Changing a nanobody's contacts with a DUF1871 family protein

The surface this nanobody covers on its target, a DUF1871 family protein from Pseudomonadota, is a patch of loops and adjoining helices. It mixes hydrophobic side chains with acidic ones, a histidine and exposed backbone.

Target sequence: MNSSTNALEIEVHKILLQEWDPIGIQSIPEAQNEYDSYVLGICKMLGEGLATEKLYEHLRWIESEHMGLDGDEHHTGHVAKKLANLLK

Starting nanobody: QVQLVESGGGLVQAGGSLRLSCAASGIILILFKMAWYRQDPGKQRALVARINPKGKADYDDSVKGRFTISRDNAKNTVHLQMNSLKPEDTAVYYCNAYRLATYRDYWGQGTQVTVSS

Computed backbone of the complex, before any changes:
Amino acid sequence: MNSSTNALEIEVHKILLQEWDPIGIQSIPEAQNEYDSYVLGICKMLGEGLATEKLYEHLRWIESEHMGLDGDEHHTGHVAKKLANLLK
Amino acid sequence: QVQLVESGGGLVQAGGSLRLSCAASGIILILFKMAWYRQDPGKQRALVARINPKGKADYDDSVKGRFTISRDNAKNTVHLQMNSLKPEDTAVYYCNAYRLATYRDYWGQGTQVTVSS
């Protein structure tokens, strides 16, 4: 994240690393930016007013299809709700 | 610099065993899905086995029950235990590291496995 990063990007970054963290890397100092590639896409989805369910489906796709992880549907649902509330 | 260095290949008789090792440097292994591929001359590389950061493994049907992939995140190593080897397992075996968050692949130079009848 550079110094021009807006407040929404900062909050999405925090949630992805501190709450979502499907790989389990939040405590690894060298990996703090690992999820950065997902931040802008999620910010765009939030700015377009997409439903919480769409955020959930997006995160689940990353976990299962992209990363090959089983994931935790209940936890990811919680993360999606938290993200959706950032603009409310 | 990312480097993947395979070792443990060689010549073995059918029915024998080999253990391949992949030593990784310049990466944090837990960020990666690791895999072994194999390639015959003139053919494309084919997946043999892969293992996600949490230890869940997938295998090609032709090697299920005979090969076991494992990872040691602390030692930055990945292994392929190959048992009950067959002549058709003869190939160059490549270690592959796929960074989950950035989609970048890294490849080793390969190690030859030759299984004689």
């Amino acid at each position: 994240m550079n110094s021009s990063t807006n407040a929404l990007e900062i909050e999405v970054h925090k949630i992805l690393l501190q709450e979502w963290d499907p790989i389990g890397i939040q405590s690894i100092p060298e990996a703090q930016n690992e999820y950065d590639s997902y931040v802008l896409g999620i910010c765009k989805m939030l700015g377009e007013g997409l439903a919480t369910e769409k955020l959930y489906e997006h995160l689940r796709w990353i976990e299962s299809e992209h990363m090959g992880l089983d994931g935790d549907e209940h936890h990811t649902g919680h993360v999606a709700k938290k993200l959706a509330n950032l603009l409310k | 610099q990312v480097q993947l260095v395979e070792s443990g290949g060689g010549l073995v008789q059918a029915g024998g065993s080999l253990r391949l090792s992949c030593a990784a440097s310049g990466i944090i292994l837990i960020l990666f899905k690791m895999a072994w591929y194999r390639q015959d001359p003139g053919k494309q590389r084919a997946l043999v086995a892969r293992i996600n950061p949490k230890g869940k493994a997938d295998y090609d049907d032709s090697v299920k029950g005979r090969f076991t992939i494992s990872r040691d995140n602390a030692k930055n190593t990945v292994h392929l235990q190959m048992n009950s080897l067959k002549p058709e397992d003869t190939a160059v075996y490549y270690c592959n590291a796929y960074r989950l968050a950035t989609y970048r692949d890294y490849w080793g130079q390969g190690t030859q496995v030759t299984v004689s009848s």

All structures and binding effects here come from computation, not measurement. Residues are numbered sequentially along each chain, rather than by an antibody scheme. Every change is to the binder, and each trial is compared with the reference, the best design so far, beginning with the starting nanobody.

Trial 1. For the Leu31Pro and Tyr103Gln variant, binding probably deteriorates. In the reference, CDR1's Leu31 lies against the target's Ile25, Ala31 and Glu34, and CDR3's Tyr103 against its His66. The variant cannot be placed reliably, so its contacts are unknown. Proline may cover that partly hydrophobic patch less well, but either change could be responsible.

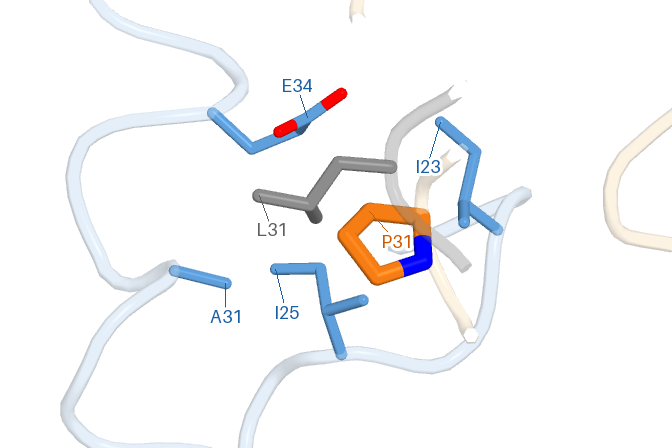
Leu31Pro beside target Ile23, Ile25, Ala31 and Glu34, with the old side chain gray, the new one orange and the target's residues blue. Each close-up shows one of several predicted models, with close polar atoms joined by dashes; some don't hold up in repeat predictions, and the text doesn't count them.

Trial 2. The predicted result of Leu31Lys with Lys54Ile is a setback. The first change puts a charge where leucine meets target Ile25 and Ala31. The second, in CDR2, removes the amine suited to Lys54's hydrogen bond with the backbone of target Pro22. Either could be costly, and no dependable model of the complex emerges.

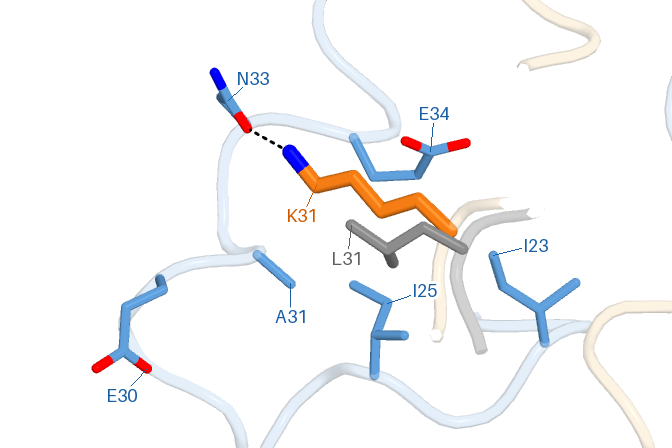
Leu31Lys beside target Ile25, Ala31 and Glu34.

Trial 3. With Tyr98Phe and Tyr103Asn, computed affinity improves over the reference. Both CDR3 tyrosines rest against target His66. Phe98 keeps that contact, suggesting the hydroxyl is dispensable, while Asn103 only grazes it. Binder Leu100 now reaches His66 too, and binder Ile30 meets target Ile23 as binder Pro53 leaves it. This repacking may explain the gain, and both changes carry forward.

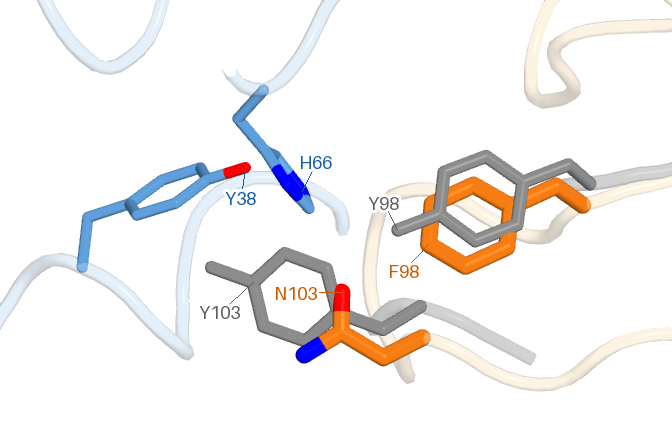
Tyr98Phe and Tyr103Asn beside target Tyr38 and His66.

Trial 4. For Asn52Leu, Phe98Thr and Arg99Val together, binding probably deteriorates sharply. They remove CDR2 Asn52's hydrogen bond to the backbone of target Gly68, the ring against target His66, and Arg99's salt bridge with target Glu34. The new side chains cannot supply the same chemistry, though with no trustworthy pose the losses cannot be weighed separately.

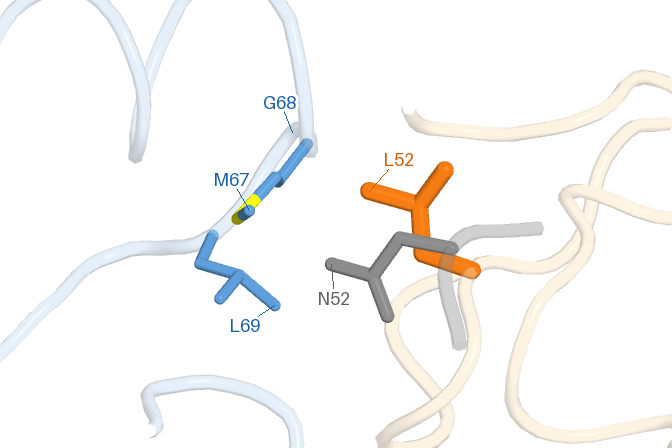
Asn52Leu beside target Met67, Gly68 and Leu69.

Trial 5. Ile30Val with Ala101Ile amounts to a predicted setback. Val30 trades target Ile23 for target Ile25 and Ile28. In CDR3, where alanine meets target Glu34, Ile101 also reaches Ile23, Tyr35, Tyr38 and Met67 and bonds to the His66 backbone. However, binder Lys33 and Asn52 lose their hydrogen bonds to the target backbone at His66 and Gly68. The extra bulk may displace these polar anchors, so broader contact need not help.

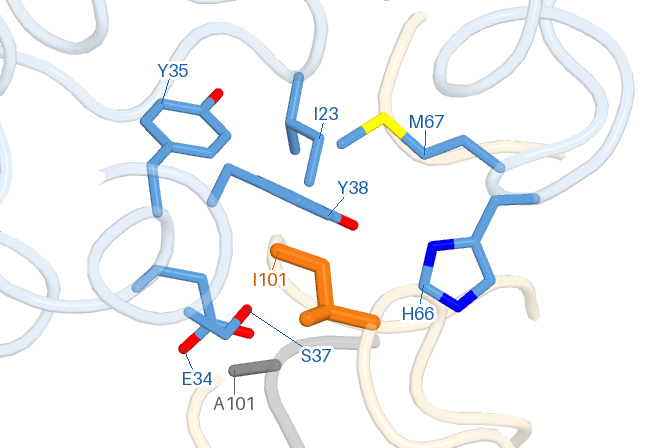
Ala101Ile beside target Ile23, Glu34, Tyr35, Tyr38, His66 and Met67.

Trial 6. With Leu31Tyr and Asn52Thr, expected affinity falls far below the reference. The binding pose is unresolved. Tyrosine may be too large for leucine's place by target Ile25, and branched threonine may fit poorly where asparagine bonds to target Gly68.

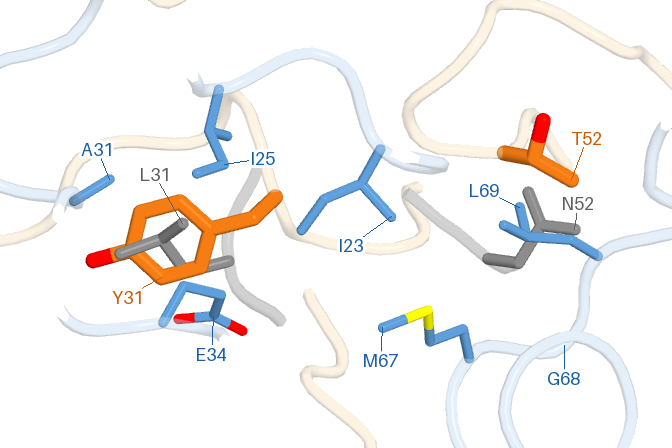
Leu31Tyr and Asn52Thr beside target Ile25, Ala31, Glu34, Gly68 and Leu69.

Trial 7. For the Phe98Met and Arg99His variant, binding probably weakens greatly. Methionine is hydrophobic but offers target His66 no flat ring. Histidine, shorter than arginine and mostly uncharged, is a poor substitute in the salt bridge to target Glu34. Both explanations are inferences, since the complex cannot be modelled with confidence.

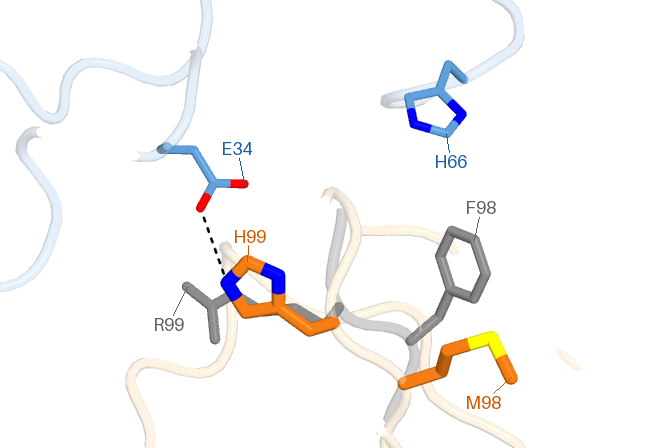
Phe98Met and Arg99His beside target Glu34 and His66.

Trial 8. The computed outcome for Ile28Arg with Asn103Arg is a large setback. Binder Ile28, in CDR1, leans on target Glu30, while Asn103 scarcely reaches target His66. Arginine near a glutamate might seem attractive, but no reliable pose results, and the earlier contacts do not explain so large a loss.

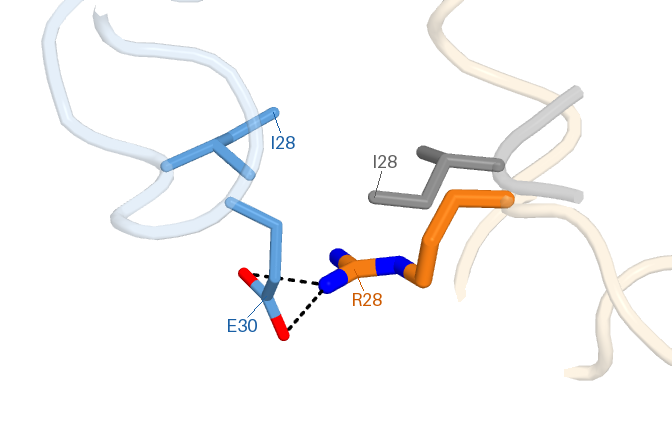
Ile28Arg beside the target's Ile28 and Glu30.

Trial 9. With Asn52Gly, Ala101Ser and Arg104Glu, predicted affinity rises above the reference. Gly52 gives up the hydrogen bond to target Gly68, but its neighbors Pro53 and Lys56 gain contact with target Leu69, and Pro53 regains target Ile23. Removing the side chain may let CDR2 settle closer. Ser101 stays small while adding a hydrogen bond to target Glu34. Position 104 has no lasting target contact before or after. The three share the credit and all carry forward.

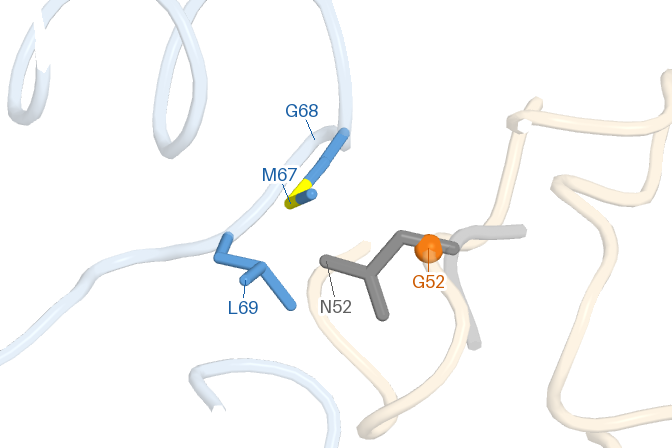
Asn52Gly beside target Met67, Gly68 and Leu69.

Trial 10. For Lys54Tyr with Ser101Arg, binding probably deteriorates severely. Lys54's flexible chain lies along target Ile23 and Leu69, and Ser101 bonds to target Glu34. A rigid ring and a long arginine may crowd these sites despite the favorable charge, although the variant's placement is too uncertain to tell.

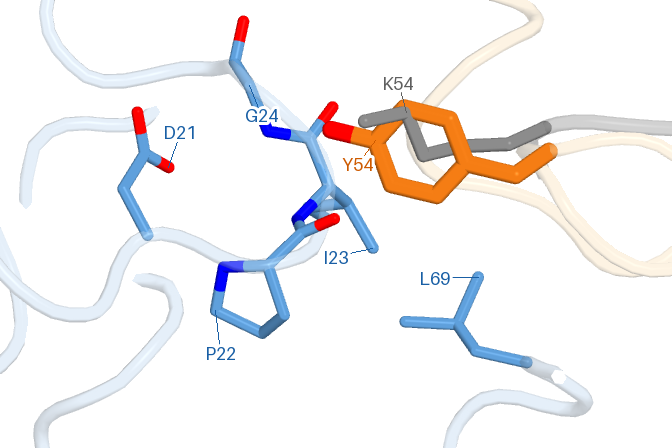
Lys54Tyr beside target Pro22, Ile23 and Leu69.

Trial 11. Gly52His, Lys56Trp and Leu100Thr add up to a major predicted setback. Histidine refills the space glycine opened, and tryptophan cannot keep Lys56's salt bridge to target Asp70. Threonine offers less hydrophobic surface than Leu100, which nestles among target Ile23, His66 and Met67. No credible pose is available to separate these effects.

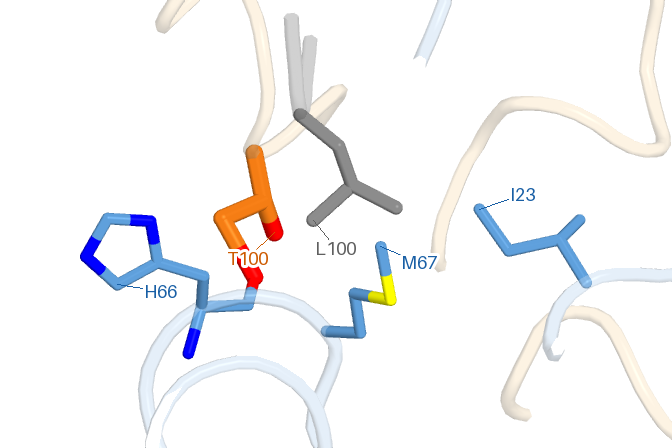
Leu100Thr beside target Ile23, His66 and Met67.

Trial 12. With Pro53Arg and Ser101Asp, computed affinity drops far below the reference. Compact Pro53 sits against target Ile23 and Leu69, an unpromising home for a long, charged chain. Aspartate replaces the hydroxyl that bonds to target Glu34 with a charge likely to repel it. The new contacts cannot be established.

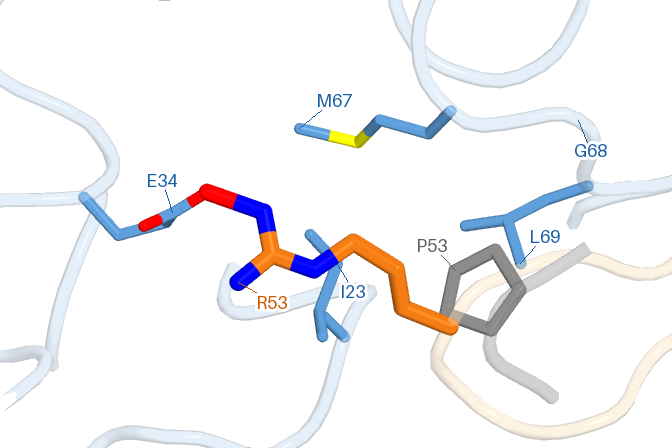
Pro53Arg beside target Ile23, Met67, Gly68 and Leu69.

Trial 13. For the Lys56Arg and Glu104Arg variant, binding probably improves. Arg56 still lies along target Gly68, Leu69 and Asp70. In place of lysine's salt bridge, it hydrogen-bonds to target Ser64's side chain and the backbone of Ser64 and Leu69, which suits its broad, donor-rich tip. Binder Pro53 loses target Ile23. Position 104 returns to its starting residue, still without steady contact, so Arg56 is the likelier cause, though it is not tested alone. Both changes carry forward.

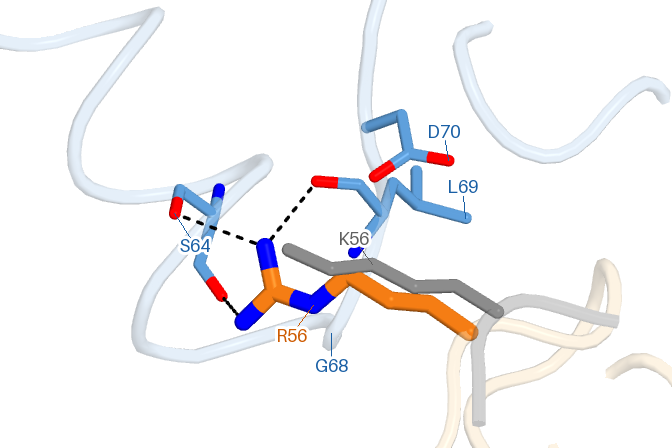
Lys56Arg beside target Ser64, Gly68, Leu69 and Asp70.

Trial 14. The prediction for Leu31Val with Leu100Glu is a large setback. The shorter Val31 keeps target Glu34 but loses Ile25 and Ala31. Glu100 hydrogen-bonds to target His66 but no longer covers Ile23 or Met67, and binder Phe98 loses His66. The new polar bond apparently cannot repay the lost hydrophobic contact.

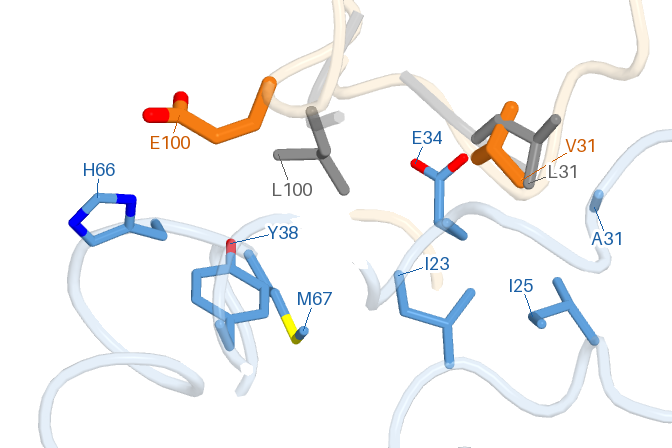
Leu31Val and Leu100Glu beside target Ile23, Ile25, Ala31, Glu34, His66 and Met67.

Trial 15. With Ile30Val and Leu31His, expected affinity declines steeply from the reference. Valine shortens the side chain touching target Ile23, and histidine brings a polar ring toward target Ile25 and Ala31. CDR1's hydrophobic fit may suffer, but the model gives no firm placement.

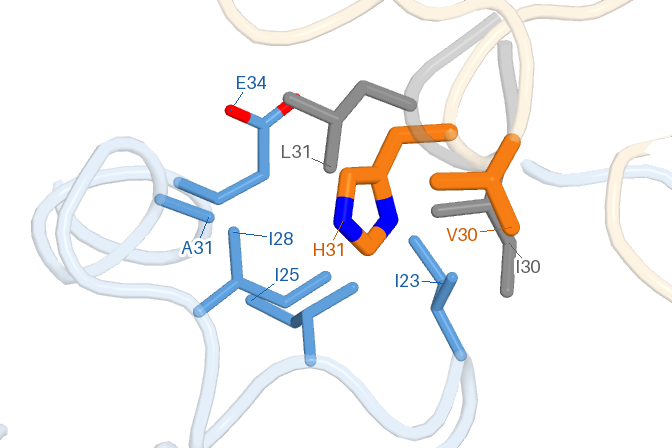
Ile30Val and Leu31His laid onto the earlier design's pose, beside target Ile23, Ile25, Ala31 and Glu34.

Trial 16. For Ile28Lys with Phe98Gln, binding probably weakens. Lys28 touches the target's Ile28 and Glu30 without forming a salt bridge, and binder Ile30 gains target Ile25. Gln98 makes no steady contact, and binder Leu100 no longer presses against target His66. Uncovering that histidine plausibly outweighs the gains in CDR1.

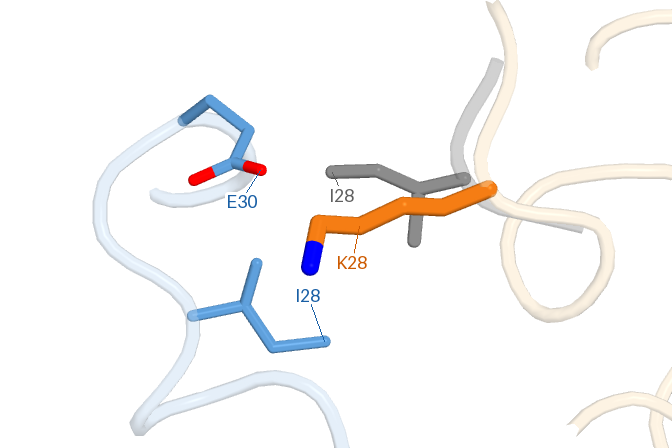
Ile28Lys beside the target's Ile28 and Glu30.

The best design overall comes from trial 13 and carries Asn52Gly, Lys56Arg, Tyr98Phe, Ala101Ser and Tyr103Asn. It is predicted to bind far better than the start, with a confidently modelled interface.

Final nanobody: QVQLVESGGGLVQAGGSLRLSCAASGIILILFKMAWYRQDPGKQRALVARIGPKGRADYDDSVKGRFTISRDNAKNTVHLQMNSLKPEDTAVYYCNAFRLSTNRDYWGQGTQVTVSS

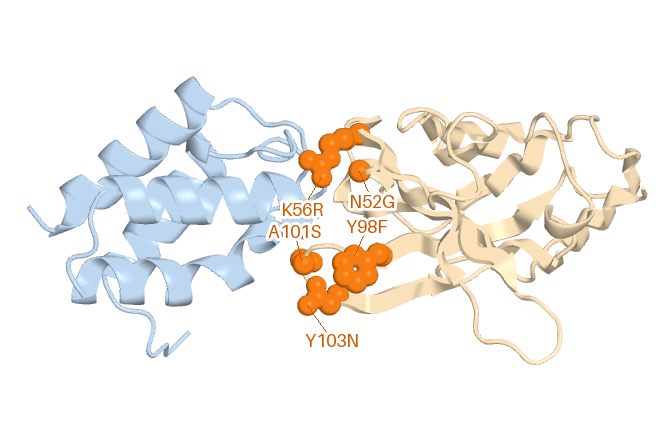
The final complex, with the target pale blue, the binder pale orange and side chains that differ from the start as orange spheres.

What does this target want? Because changes always come in groups, the lesson at any single position is an inference. The predictions favor hydrophobic cover from the binder: Leu31 over target Ile25 and Ala31, Ile30 against target Ile23, Leu100 among target Ile23, His66 and Met67, and an aromatic ring at 98 against His66. Along target Leu69, they favor compact Pro53 and flexible Lys54, with glycine leaving room at 52.

Around that packing, they favor well-placed hydrogen-bond donors. Binder Arg99 and small Ser101 engage target Glu34, while Lys33, Lys54 and Arg56 reach the target's backbone at His66, Pro22 and the Ser64 to Leu69 stretch, respectively. The predictions argue against replacing either leucine, losing the ring at 98 or the charge at 99, putting bulk at 52 or 101, and placing an acid beside target Glu34.